Target, a type III secretion protein from the Telluria group: MAQGEFLDWWFNPSMRSENASPLSRRLAYRLWCAEQGVRPDFPRAFDSGWQQFAGCDAQALLPAARLYGALLAVREGRHGALASLPSGERRWSLATAAIQPLVRLCRPSGDLQCDGLRELACAMEAGFPGMWDRLRLVLPGESAADAGAVLTGFMLRGLVNGAASGAAARRRLRCWGLCLEQADRVRSQGEWQ

Starting nanobody, numbered sequentially along the chain: QVQLQESGGGLVQAGGSLRLTCALSERISSFSRLGWFRQPPGKEREFVASLSVRIGITHYTDSVKGRFTISRDNAENTLYLQMNSLKTEDTAVYYCAARVSTKGDPSEKKIYWGQGTQVTVSS

All structures here are computed, and each reported effect rests on a prediction of the interface rather than a measurement.

## Variant 1: D105N

D105N, in the binder's CDR3, is predicted to be harmless but brings no gain. Neither the aspartate nor the asparagine makes a steady contact with the target, which probably explains why the charge matters so little. The starting design remains the running best.

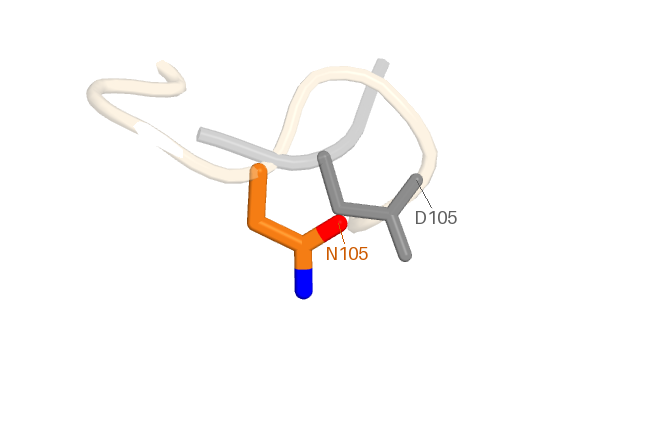
D105N, with no target residue near enough to draw; close-ups show the old side chain in gray, the new one in orange and target residues in blue. In every panel, a dashed line is a polar contact in that particular model; a bond that most other predictions lack is treated as absent in the text.

## Variant 2: S52W and R54H

With S52W and R54H in CDR2, the modelled interface deteriorates sharply. Binder S52 only grazes target D184, while binder R54 forms a salt bridge with target D57 and hydrogen-bonds to the backbone of G55. The variant cannot be placed reliably on the target and is dropped. Tryptophan may be too bulky, or histidine too short and weakly charged to replace arginine; the pair does not separate these possibilities.

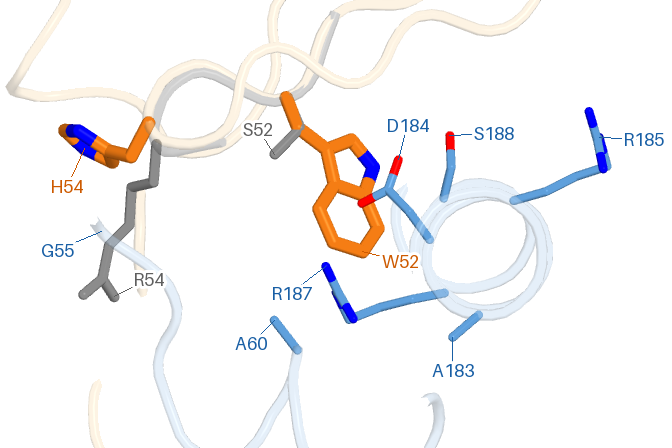
S52W and R54H laid onto the earlier pose, near target G55, D184 and R187.

## Variant 3: I57F

I57F, also in CDR2, leaves the modelled interface about as good as before. The phenylalanine lies against the same helical patch as the isoleucine, target L180, E181 and D184, and binder R99 picks up a contact with target W192. Either hydrophobic side chain seems able to cover the patch, and I57 stays.

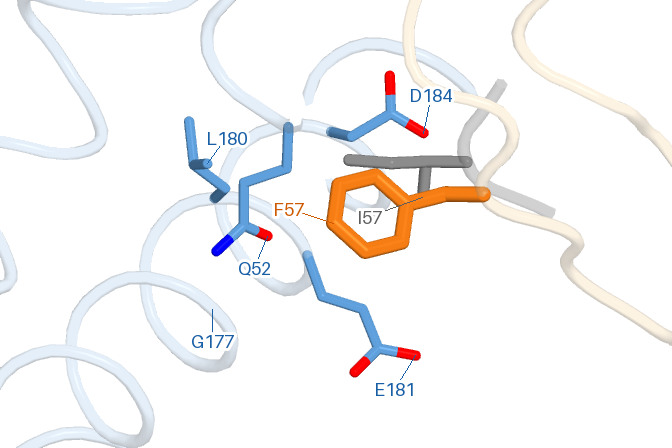
I57F beside target L180, E181 and D184.

## Variant 4: R54W and I55L

The CDR2 pair R54W and I55L is predicted to impair binding severely. The tryptophan rests on target M1, E5 and G55, but gives up the arginine's salt bridge and backbone hydrogen bond. Binder residue 55 moves from target C56 to D184. Elsewhere, binder S50 loses its hydrogen bond to target S188, and binder H59 its packing on target E181 and D184. The new packing apparently does not make up for these losses, and neither substitution is kept.

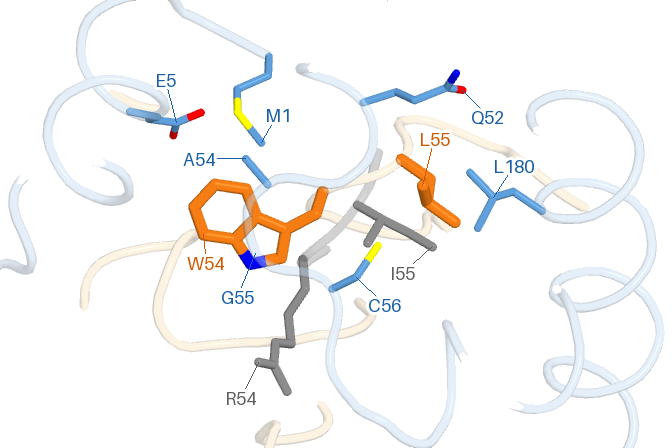
R54W and I55L with target M1, E5, G55 and C56.

## Variant 5: R99K

R99K, in CDR3, is predicted to be harmful. Lysine keeps the positive charge and still lies against target E191, but the arginine's hydrogen bond to that residue's backbone is gone. Binder F47 also comes away from target W192, and binder S50 loses its bond to target S188. Charge alone evidently does not reproduce what arginine does here, so the running best is unchanged.

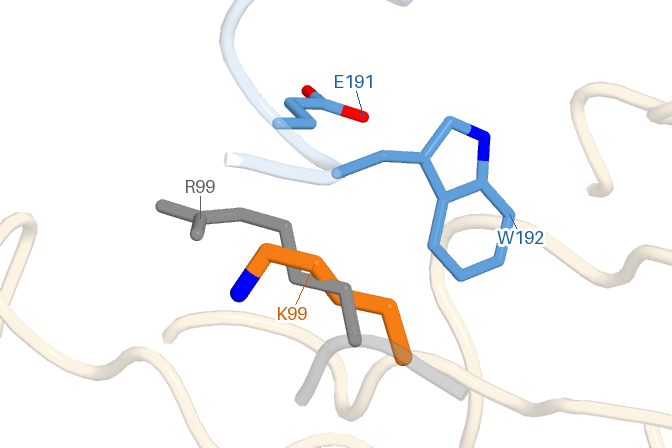
R99K next to target E191 and W192.

## Variant 6: R33S, S50L and R99N

Combining R33S in CDR1, S50L in CDR2 and R99N in CDR3 is predicted to be very damaging. In the running best, binder R33 forms salt bridges with target D184 and E191 and lies against S188 and W192. Binder S50 hydrogen-bonds to target S188, and binder R99 to the backbone of target E191. With all of them replaced, no dependable binding mode emerges and the variant is discarded. Losing R33 is a plausible cause, but it is not tested alone.

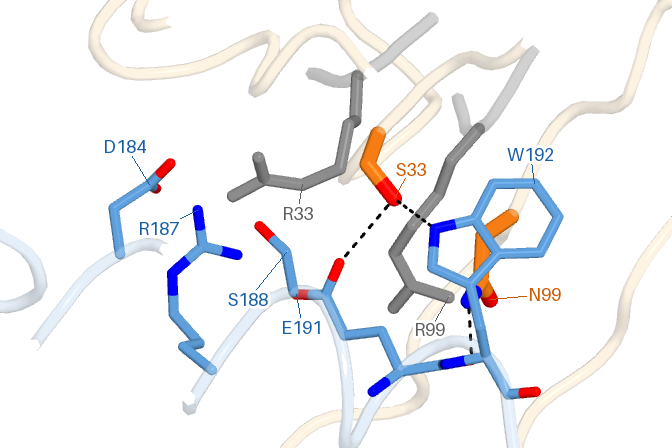
R33S and R99N with target D184, S188, E191 and W192.

## Variant 7: S32T and R99S

The modelled interface improves with S32T in CDR1 and R99S in CDR3. Binder residue 32 only brushes target E191, whether serine or threonine. S99 gives up the arginine's contacts with target E191 and sits against W192 instead. The backbone hydrogen bond from position 99 is therefore dispensable in this setting, although the gain cannot be assigned to either substitution. Both enter the running best.

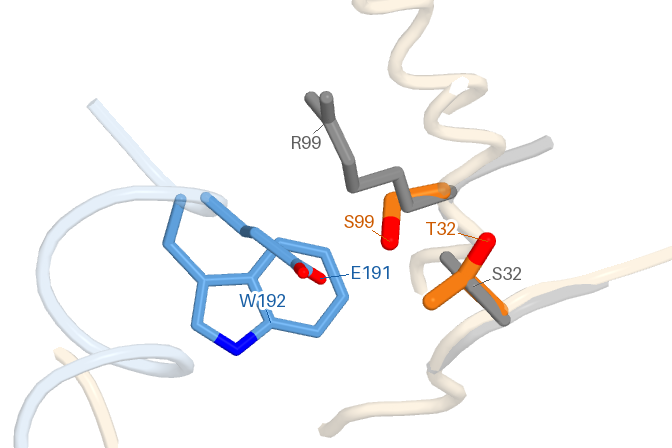
S32T and R99S near target E191 and W192.

## Variant 8: S29D, I55L and I57F

S29D in CDR1, together with I55L and I57F in CDR2, is predicted to be tolerated, without benefit. Binder residue 29 has no stable target contact before or after. L55 trades the isoleucine's packing on target C56 for glancing contacts, while F57 covers the usual patch. Binder H59 no longer packs against target D184, and binder N74 loses its hydrogen bond to target E5, at little apparent cost. The running best stands.

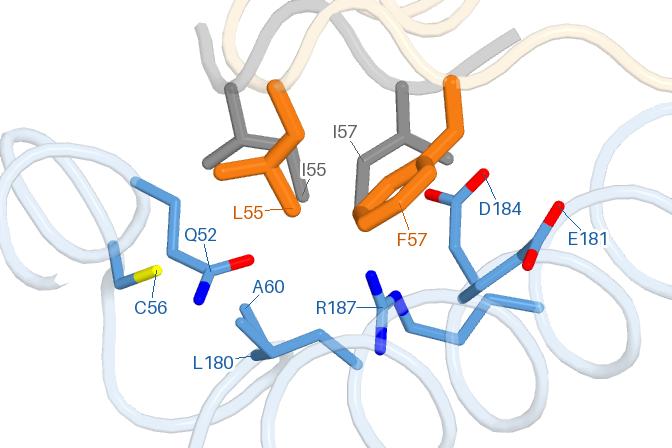
I55L and I57F among target C56, L180, E181 and D184.

## Variant 9: I57F and S101R

Pairing I57F with S101R in CDR3 is predicted to impair binding. F57 again covers target L180, E181 and D184. Binder S101 has only a slight contact with target E191, whereas the arginine hydrogen-bonds to target Q59, and binder R54 gains packing on target G55. Since I57F is neutral in other variants, suspicion falls on S101R, but these contacts do not explain the loss. The pair is set aside.

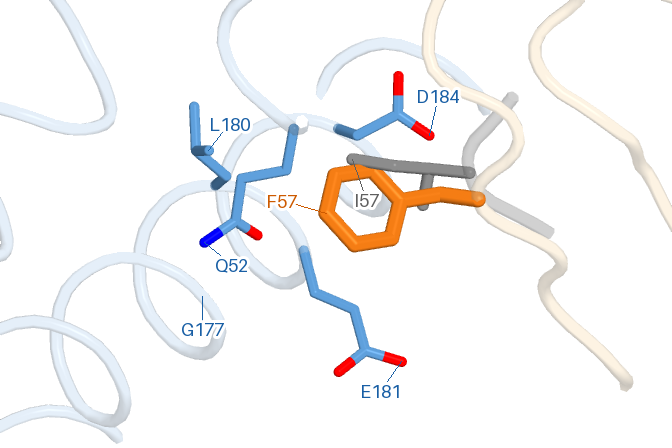
I57F against target L180, E181 and D184.

## Variant 10: I55L and I57F

I55L and I57F, this time without S29D, make no appreciable difference to the modelled interface. L55 again sits loosely near target C56, and F57 occupies the same patch. Binder H59 loses packing on target E181 and D184, and the bond from binder N74 to target E5 disappears. The resemblance to variant 8 suggests that S29D contributes little. Both isoleucines are retained.

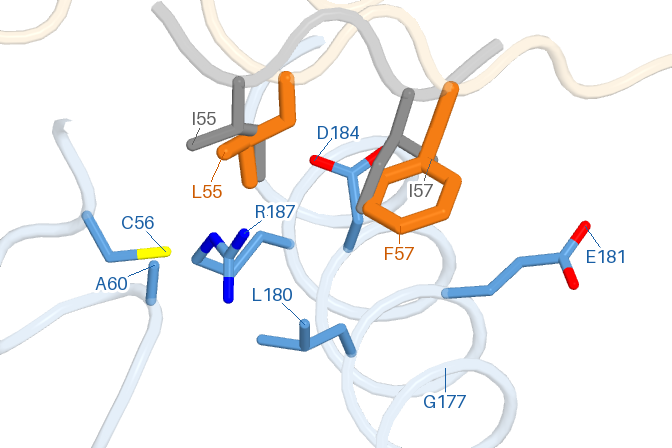
I55L and I57F with target C56, L180, E181 and D184.

## Variant 11: S99I

S99I, in CDR3, is predicted to be advantageous. The serine packs against target W192 alone, while the isoleucine reaches E191 as well. A branched hydrophobic side chain probably covers the indole ring and the aliphatic part of the glutamate more fully. As the only change, it can be credited with the gain, and it joins the running best.

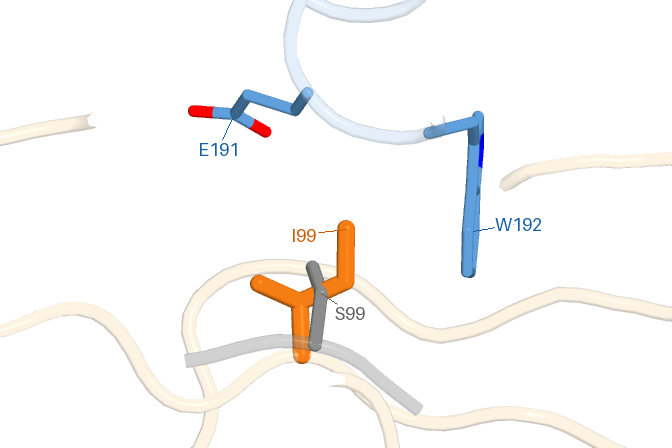
S99I against target E191 and W192.

## Variant 12: R33E, I55L and I57A

The modelled interface deteriorates greatly with R33E in CDR1 plus I55L and I57A in CDR2. Binder E33 forms a salt bridge with target R187 and a hydrogen bond to S188, but the arginine's salt bridges to D184 and E191 are lost, and a negative charge now sits near D184. Binder L55 keeps target C56 but loses the contact with D184 that I55 makes in the running best. Binder A57 is too short to cover the patch around target L180. Both the charge reversal and the lost packing could contribute, and nothing is carried forward.

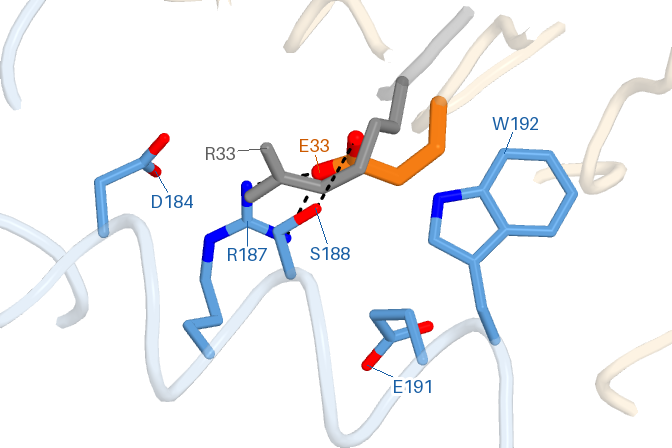
R33E among target D184, R187, S188, E191 and W192.

## Variant 13: S52I

On its own, S52I in CDR2 is predicted to be severely damaging. The serine sits at the edge of contact with target D184, and with isoleucine there the complex has no trustworthy arrangement. A branched, nonpolar group may crowd the aspartate while offering it no hydrogen bond, which would also fit the result with tryptophan in variant 2. S52 stays in the running best.

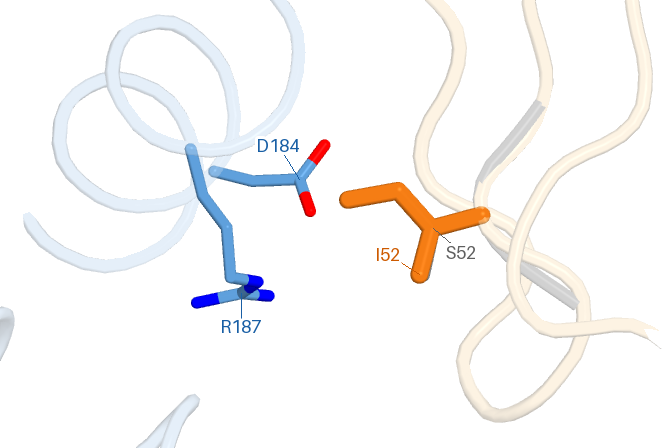
S52I laid onto the earlier pose, beside target D184 and R187.

## Variant 14: S52N, I99L and P106Q

S52N in CDR2, with I99L and P106Q in CDR3, is predicted to improve binding. Binder N52 packs against target D184 and hydrogen-bonds to it, as suits an amide facing a carboxylate, while binder I55 loses its contact with that residue. L99 keeps the isoleucine's packing on target E191 and W192. Binder Q106 reaches target E191, where the proline has no steady contact. The new contacts offer a plausible explanation, though no substitution is isolated. This variant becomes the running best.

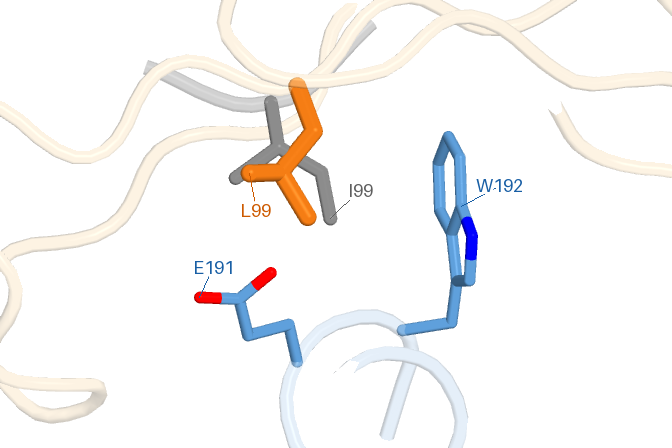
I99L against target E191 and W192.

## Variant 15: G35R, N52D and R54I

G35R in CDR1, with N52D and R54I in CDR2, is predicted to be very harmful. The variant has no credible docked position, so any explanation rests on the running best. There, binder G35 just reaches target W192, and an arginine may not fit. Binder D52 would face target D184 with a like charge, and the side chain of binder I54 cannot hydrogen-bond to the backbone of target G55. Any of these could be responsible, and the variant is dropped.

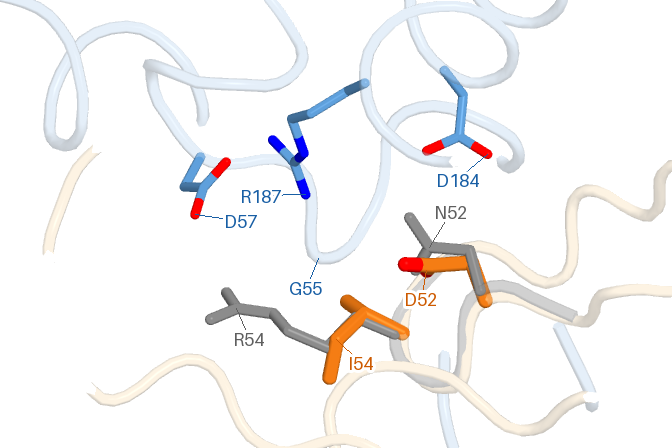
N52D and R54I laid onto the earlier pose, near target G55, D57, D184 and R187.

## The final design

The best design overall is variant 14, which carries S32T, S52N, R99L and P106Q relative to the start. Its modelled interface is much improved and is predicted with confidence.

Final sequence: QVQLQESGGGLVQAGGSLRLTCALSERISSFTRLGWFRQPPGKEREFVASLNVRIGITHYTDSVKGRFTISRDNAENTLYLQMNSLKTEDTAVYYCAALVSTKGDQSEKKIYWGQGTQVTVSS

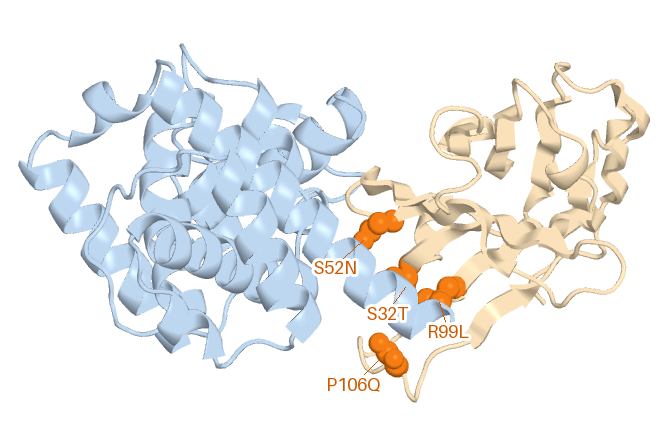
The final complex, with the target in pale blue, the binder in pale orange and side chains that differ from the start as orange spheres.

## What this target wants from a binder

The predictions favor a binder that grips the target's C-terminal stretch, from L180 to Q193. Target W192 is surrounded by binder R33, F37, S50, A97, L99 and I111. An aliphatic side chain suits binder position 99: isoleucine does better than serine, leucine serves in the final design, and lysine does worse than the original arginine.

The acidic target residues D184 and E191 favor positive charge and hydrogen-bond donors. Binder R33 bridges them, N52 and H59 bond to D184, and Q106 and K109 meet E191. Binder position 52 appears to need a small, neutral, polar side chain, and position 57 a sizeable hydrophobic one, isoleucine or phenylalanine. Binder R54 holds the backbone of target G55, although its salt bridge to D57 is absent from the final model.

The predictions argue most directly against isoleucine at binder position 52 and lysine at 99. With less certainty, because these changes come in combinations, they also disfavor replacing R33 or R54, putting bulk or negative charge at 52, shrinking 57 to alanine, and introducing leucine at 50 or arginine at 35 or 101.